A nanobody against a YtkA-like domain, step by step

The target is a YtkA-like domain-containing protein from Gemmatimonadota.

Target sequence: MNPHGRMATLLLLSTLFAGGCRGEMETGDPGLILDLAISPTPPAVGQARLIISLEDSAGAPVDGAEILVEGNMSHAGMAPVVDTALAEGPGRYGIADFRFTMAGDWVLTLRATLPDGRWVQAGKATNVVGDMGGGR

Starting nanobody, numbered sequentially rather than by an antibody scheme: QVQLQESGGGLVQPGGSLRLSCAASGSIFNFLLVGWYRQTPGNQRELVATISVNGKKTYADSLKGRFTISRENAENTVYLQMNSLKPEDTAIYYCKYFLRGPSGNIVDYWGQGTQVTVSS

This is the structural model for those sequences.
Amino acid sequence: MNPHGRMATLLLLSTLFAGGCRGEMETGDPGLILDLAISPTPPAVGQARLIISLEDSAGAPVDGAEILVEGNMSHAGMAPVVDTALAEGPGRYGIADFRFTMAGDWVLTLRATLPDGRWVQAGKATNVVGDMGGGR
Amino acid sequence: QVQLQESGGGLVQPGGSLRLSCAASGSIFNFLLVGWYRQTPGNQRELVATISVNGKKTYADSLKGRFTISRENAENTVYLQMNSLKPEDTAIYYCKYFLRGPSGNIVDYWGQGTQVTVSS
């Protein structure tokens, strides 16, 4: 909880100034900033590592979040892939064994919830490639 | 719209076992994840275990091997089997569901909690 109400106003203005794809796909507390890296890049069908950071608007790490990740393809017919990230360091969370079940365009929905009730949700698009010829 | 009823808590001796249940009523066909969490006085709730709609299970590292989460689809019930209980497992245990809402947002619902007490 910030001690000044004006900080929340500045965070909203900062979100407007930083506009772009990230802002369109993010809801919840604008003072919480989610970021995602996926290994390998691009990911392929099968296992991938998700690396997630959560920071406040000042760039400080935010600990203690529960982070759910839902993966869906933009095309119909697939059941979602859902997993929970584990803490891996200050403001850092990970899923070591996230499984992409089909090649194509996916949206990963990240939902971070803090013990104090604050939350943020963001969508992150990725293309998942097929088995890249190493399928033995 | 979703109502959660935890049960199975109580008083148990160290080394004992308990099985917690979380029964969901209402519409949960869009659920994504359900889990168990616990809270001791003066502390924040902490994750115990989750199970996803695709059956993937996640456990807090300190509890691995002693607790097992499972889900019975036909009855919309999630269980936490707690074995080899220790006094430090004393807490209020909560279940929580995550569902996909109609606007595309993920929403969550908490149960009221059930007390587990492990007396030394």

All structures and shifts in binding here came from computation, not measurement.

Step 1. The nanobody's starting sequence, the first baseline, received Phe29→Ser and Leu33→Pro in CDR1 and Asn105→Ile in CDR3. Leu33 had rested on target Leu68 and Val82, Asn105 had grazed target Gln121, and Phe29 had no lasting contact. The predicted effect was strongly negative, and no reliable pose emerged. Proline may have distorted CDR1, though any of the changes could have contributed.

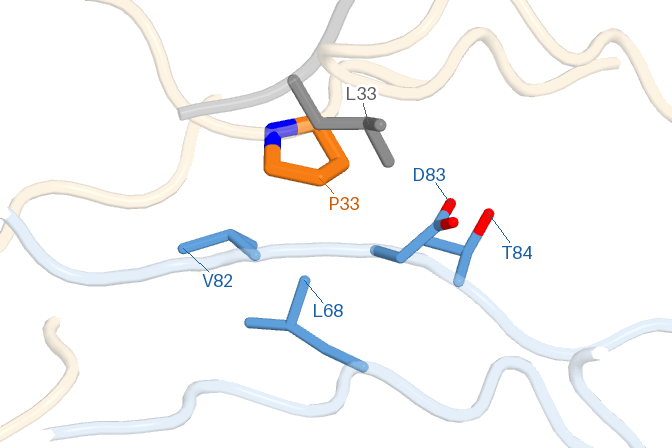
Leu33→Pro near target Leu68 and Val82, with the old side chain gray, the new one orange and target residues blue. Throughout, dashed lines are the polar contacts of just the one model drawn; the text follows the consensus of the predictions, so the two can differ.

Step 2. Thr50→Tyr in CDR2 came with Ile106→Phe in CDR3. Thr50 had hydrogen-bonded to target Thr84, while Ile106 had packed against target Arg111 and Gln121 and bonded to both through its backbone. The variant was far inferior by the score. Tyr50 merely leaned on Thr84, and Phe106 reached target Leu68 and Glu70, keeping Arg111 but losing Gln121. Binder Thr58 also lost its bond to target Asp83. The added packing probably could not repay the missing hydrogen bonds.

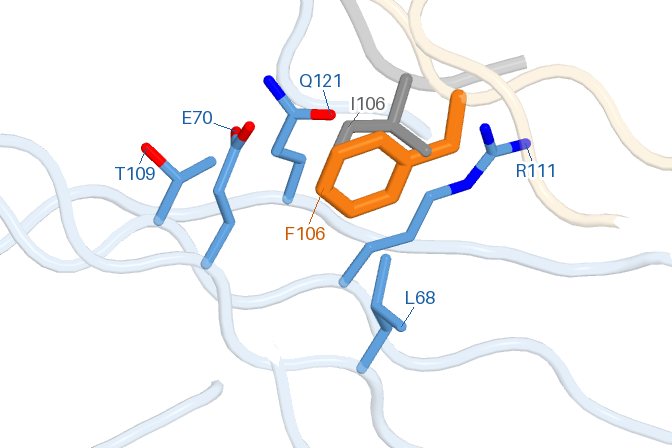
Ile106→Phe among target Leu68, Glu70, Arg111 and Gln121.

Step 3. Leu32→Trp, Leu33→Arg and Gly104→Lys were combined. The leucines had together covered target Leu68, Glu70 and Val82, and Gly104 had brushed target Gln121. This was predicted to be severely damaging, leaving the placement uncertain. A bulky ring and a charge may have fitted poorly on that largely hydrophobic patch.

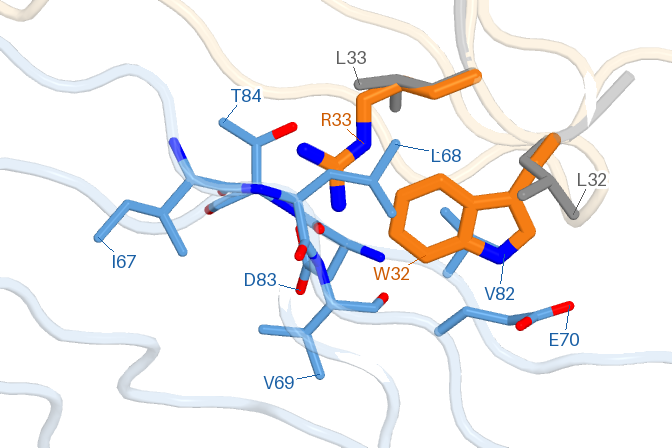
Leu32→Trp and Leu33→Arg laid onto the baseline pose, near target Leu68, Glu70 and Val82.

Step 4. Leu33→Gly removed a side chain lying on target Leu68 and Val82, and Ser52→Leu replaced a CDR2 residue that touched Val82 and hydrogen-bonded to its backbone. The pair was predicted to be beneficial and became the baseline. Gly33 made no lasting contact, but Leu52 spread over target Val82, Asp83 and Thr84. The pose shifted, bringing binder Leu32 and Ile106 onto Leu68 and Asn105 onto target Met25. The broader packing plausibly outweighed the loss of hydrogen bonds, including those from binder Lys56 and Thr58.

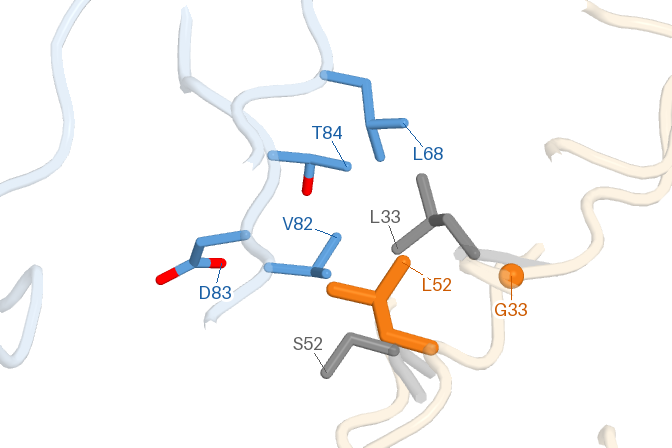
Ser52→Leu and Leu33→Gly beside target Leu68, Val82, Asp83 and Thr84.

Step 5. Next came Asn54→Tyr in CDR2 and Ile106→Leu. Asn54 had only skimmed target Val82, whereas Ile106 sat against target Leu68, Thr109 and Arg111, with backbone bonds to Arg111 and Gln121. The changes were expected to hurt badly and gave no trustworthy pose. Isoleucine's branching favors an extended backbone and may have supported those bonds, but Tyr54 could equally have been responsible.

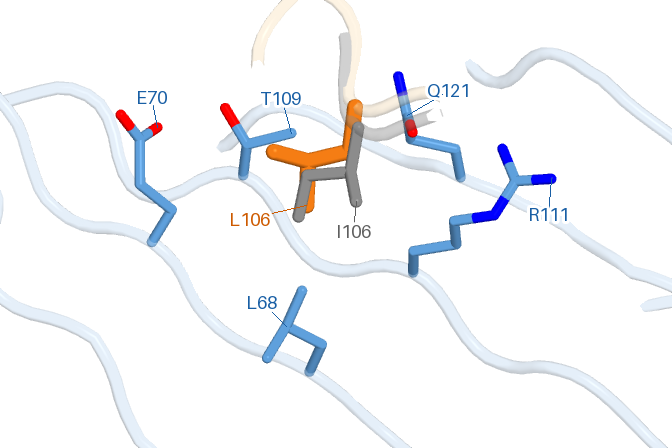
Ile106→Leu near target Leu68, Thr109, Arg111 and Gln121.

Step 6. Phe98→His and Ile106→Ser altered two CDR3 residues that both touched target Leu68, with Ile106 also reaching Thr109, Arg111 and Gln121. The predicted effect was sharply negative, with no dependable complex. Making both residues polar probably stripped too much hydrophobic cover from Leu68.

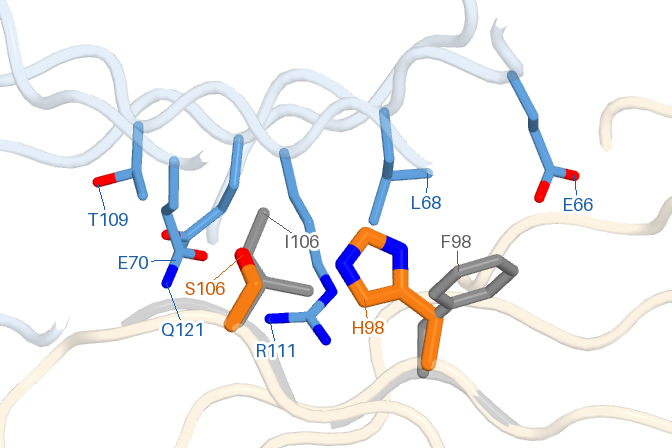
Phe98→His and Ile106→Ser overlaid on the baseline pose, around target Leu68 and Arg111.

Step 7. Ser103→Leu and Gly104→Asp changed the CDR3 tip, where Ser103 had lightly touched target Gly23 and Met25, and Gly104 had grazed target Met25 and Thr109. The result was predicted to be neutral, so the baseline stayed. Leu103 packed against Gly23 and the Asp104 backbone bonded to Thr109, but these contacts apparently added little overall.

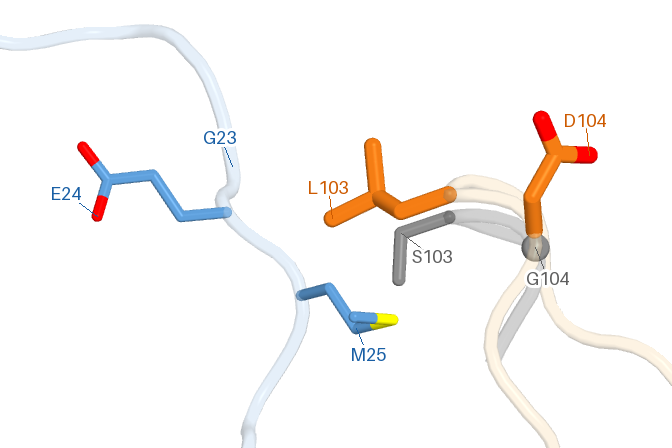
Ser103→Leu and Gly104→Asp beside target Gly23, Glu24 and Met25.

Step 8. Phe29→Asp and Gly33→Leu changed two CDR1 residues that had no persistent target contact. They were predicted to be advantageous and were carried forward. Leu33 regained target Leu68, while Asp29 stayed clear of the target. Some packing disappeared: binder Leu52 on target Thr84, Lys56 on Asp83, and Asn105 on Met25. Covering Leu68 again was a plausible source of the gain, although Asp29 may have helped indirectly.

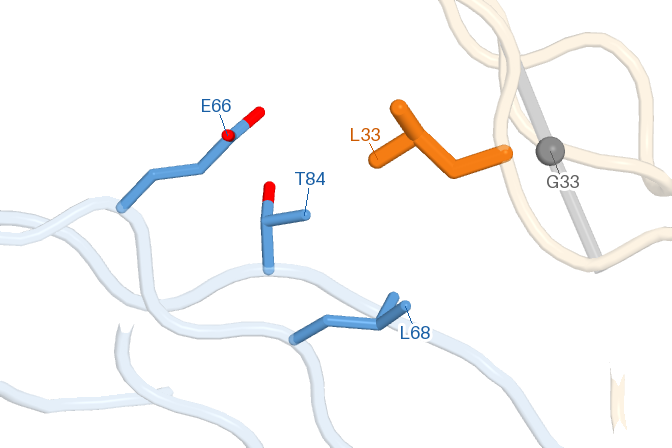
Gly33→Leu near target Glu66, Leu68 and Thr84.

Step 9. Leu32→Val was paired with Asn105→Thr. Leu32 had spanned target Leu68, Glu70 and Val82, and Asn105 had made glancing contact with target Glu26 and Gln121. The variant scored as greatly inferior and could not be placed reliably. Valine may have been too short to span the same residues, though its effect was not separated from that of Thr105.

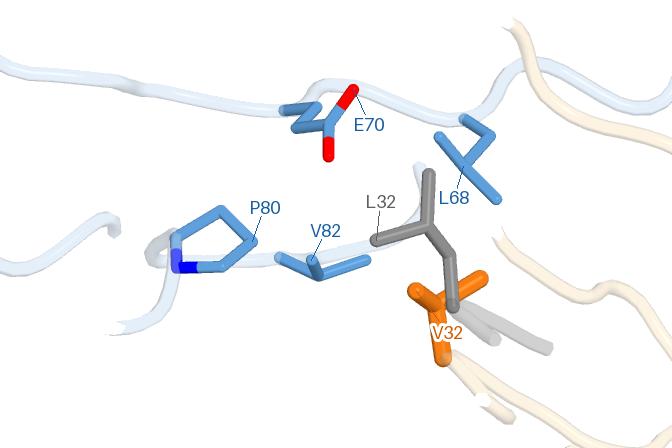
Leu32→Val facing target Leu68, Glu70 and Val82.

Step 10. Asn54→Ile, Phe98→Ile and Ile106→Ser went in together. Asn54 had brushed target Val82, Phe98 had lain on target Leu68, and Ile106 had held its site between target Leu68, Thr109, Arg111 and Gln121. The set was predicted to be highly deleterious, with no clear pose. Position 98 stayed hydrophobic this time, which cast suspicion on Ser106, the change shared with step 6.

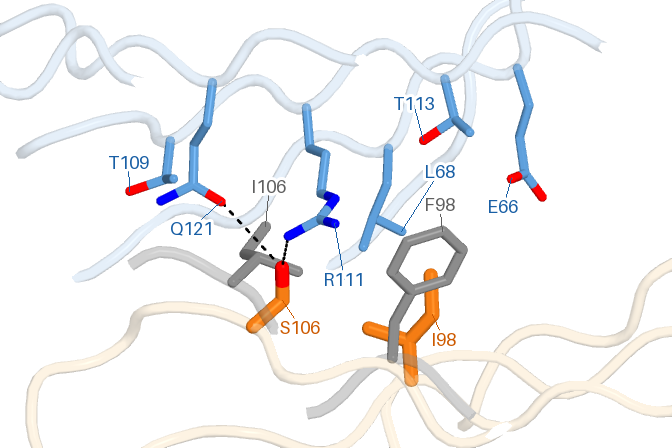
Phe98→Ile and Ile106→Ser near target Leu68, Thr109 and Arg111.

Step 11. Leu33→Phe and Leu52→His put rings in place of the leucines resting on target Leu68 and on target Val82 and Asp83, respectively. This was expected to hurt considerably, and the binding mode became uncertain. Rigid, flat side chains may have followed the target's strands less well than leucine did.

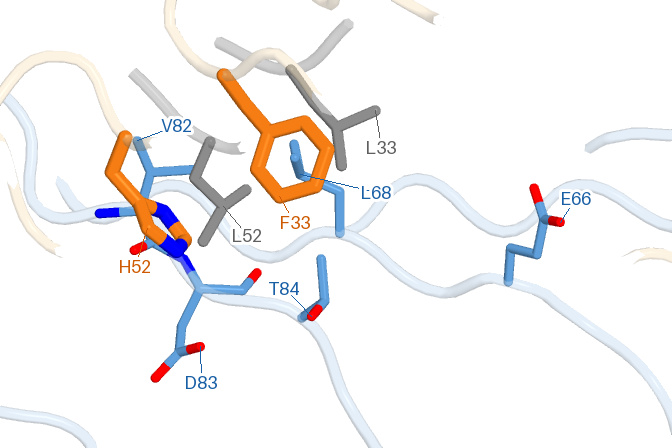
Leu33→Phe and Leu52→His over target Leu68, Val82 and Asp83.

Step 12. Val53→Gly and Asn54→Gly in CDR2 accompanied Arg100→Leu in CDR3. Val53 had packed against target Val82, Asn54 had grazed it, and Arg100 had formed a salt bridge with target Glu70. The predicted effect was heavily negative, and no credible pose remained. Leucine could not pair with the carboxylate, and adjacent glycines probably loosened CDR2 as well.

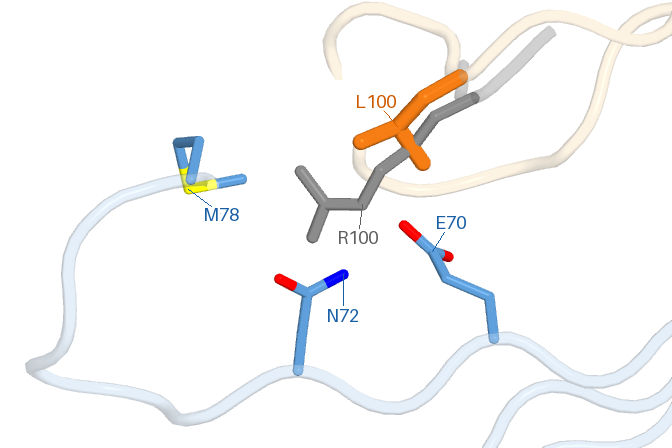
Arg100→Leu superimposed on the baseline pose, near target Glu70, Asn72 and Met78.

Step 13. Leu32→Tyr and Leu52→Ile changed two residues that shared target Val82, with Leu32 also on target Leu68 and Glu70 and Leu52 on target Asp83. They were predicted to be very damaging and yielded no settled complex. Larger and smaller residues at 32 had now both appeared in poor variants, suggesting a snug fit, although Ile52's different branching might also have mattered.

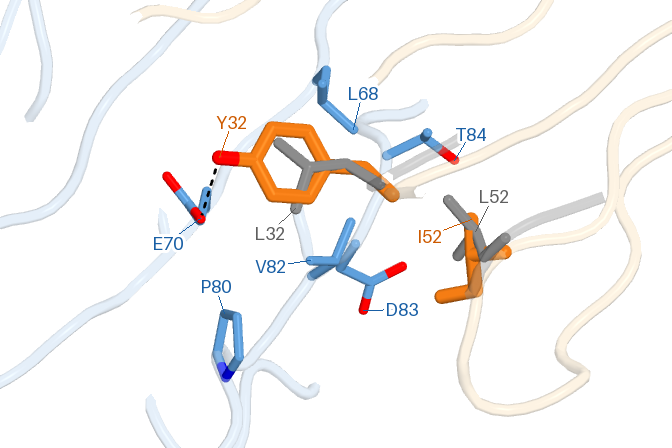
Leu32→Tyr and Leu52→Ile around target Leu68, Glu70, Val82 and Asp83.

Step 14. CDR3 received Phe98→Glu, Ser103→Tyr and Ile106→Glu. Phe98 and Ile106 had shared target Leu68, Ile106 had also bonded to target Arg111 and Gln121, and Ser103 had no stable partner. By the score the variant was far inferior, and its pose was unresolved. Two carboxylates beside Leu68, near the acidic target Glu66 and Glu70, were probably costly.

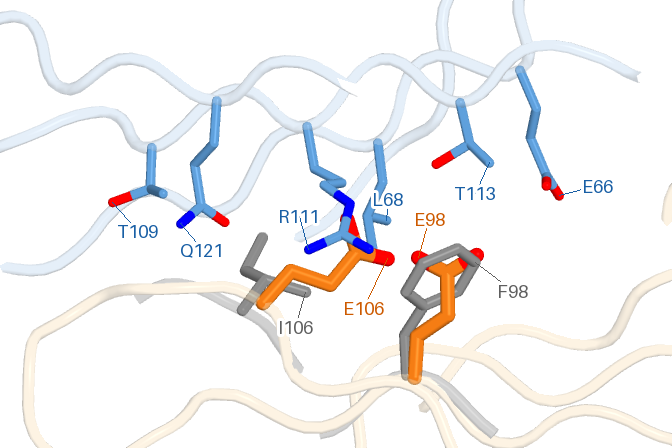
Phe98→Glu and Ile106→Glu laid onto the baseline pose, near target Glu66, Leu68 and Arg111.

Step 15. Leu52→Arg and Thr58→Arg in CDR2 were joined by Phe98→Tyr. Leu52 had covered target Val82 and Asp83, Thr58 had skimmed target Thr84, and Phe98 had touched target Leu68. The combination was predicted to be strongly deleterious, without a convincing pose. Although Asp83 offered an opposite charge, long arginines may have crowded that strand, and the role of Tyr98 remained unclear.

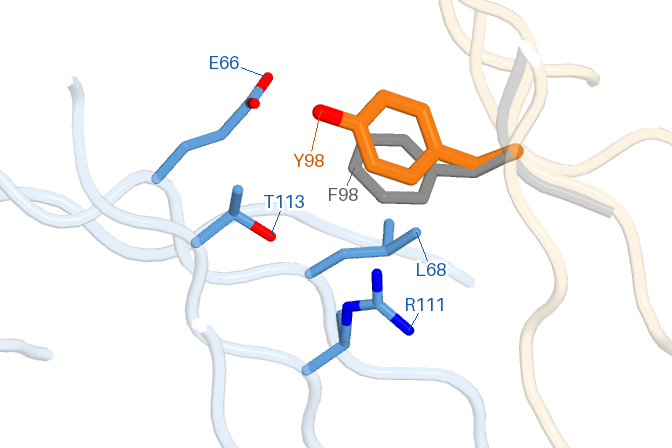
Phe98→Tyr overlaid on the baseline pose, near target Glu66, Leu68 and Arg111.

Step 16. Leu52→Phe and Ile106→Glu replaced the residues on target Val82 and Asp83 and on target Leu68, Thr109, Arg111 and Gln121, respectively. The pair was expected to hurt greatly, and the nanobody could not be positioned with confidence. Glutamate might in principle have paired with Arg111, but that site seemed to prefer isoleucine's packing. Phe52 may also have been too bulky.

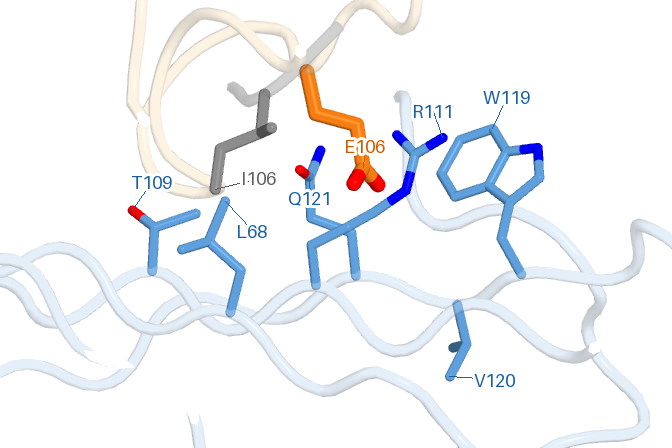
Ile106→Glu superimposed on the baseline pose, near target Leu68, Thr109, Arg111 and Gln121.

Step 17. Phe98→Ser, Pro102→Asp and Asn105→Leu all fell in CDR3. Phe98 had packed against target Leu68, Pro102 had no lasting contact, and Asn105 had brushed target Glu26 and Gln121. The predicted effect was positive, and all three were kept. Leu105 settled on target Trp119, Ser98 only grazed Leu68, and Asp102 found no steady partner. Binder Asn54 also gained a hydrogen bond to the backbone of target Val82. Leucine against the indole ring was a plausible contributor, and the Phe98 ring proved dispensable in this combination.

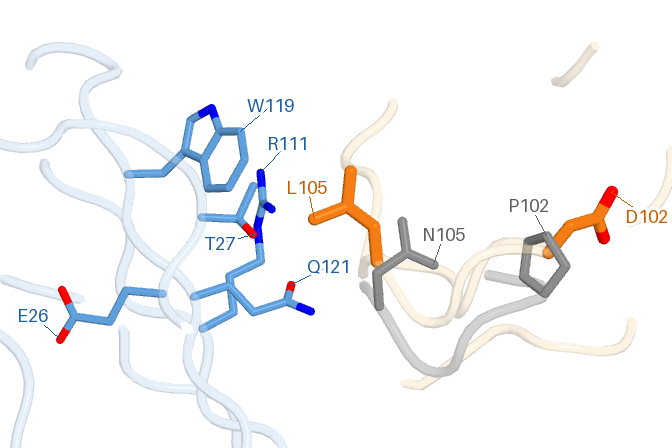
Asn105→Leu and Pro102→Asp near target Glu26, Trp119 and Gln121.

The step 17 design was the best overall, far superior to the start by the score and with a confidently predicted interface. It carried Phe29→Asp, Ser52→Leu, Phe98→Ser, Pro102→Asp and Asn105→Leu.

Final sequence: QVQLQESGGGLVQPGGSLRLSCAASGSIDNFLLVGWYRQTPGNQRELVATILVNGKKTYADSLKGRFTISRENAENTVYLQMNSLKPEDTAIYYCKYSLRGDSGLIVDYWGQGTQVTVSS

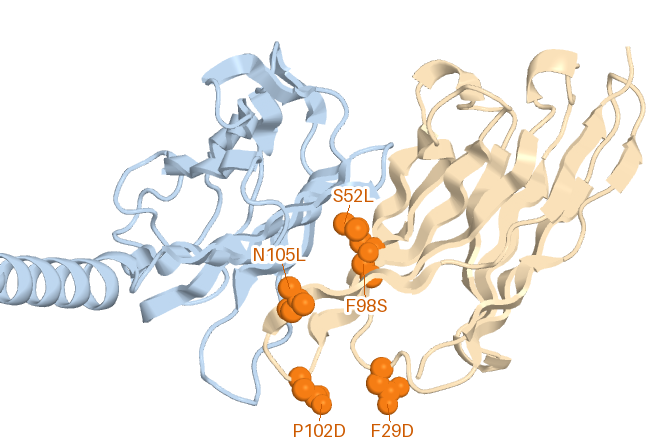
The final complex, with the target pale blue, the nanobody pale orange and side chains differing from the start as orange spheres.

For this target, the predictions favored medium-sized aliphatic side chains over Leu68 and Val82, supplied by binder Leu32, Leu33, Leu52 and Val53. They also favored binder Ile106, which packed beside Leu68 and bonded through its backbone to target Arg111 and Gln121, and a variant placing Leu105 on target Trp119. Complementary charges surrounded this core: binder Lys96 paired with target Glu66, Arg100 with Glu70, Lys56 with Asp83, and Asp108 with Arg111. In the framework, binder Tyr37 bonded to target Glu66 and Gln44 touched target Pro115, though neither was varied.

The predictions argued against rings or charges at binder positions 32, 33 and 52, and against replacing Ile106. Even conservative swaps at 32, 52 and 106 appeared only in much poorer variants. There was more freedom at 29 and 102 to 104, and serine was accepted at 98. Since every step combined changes, these preferences were inferred from patterns rather than isolated effects.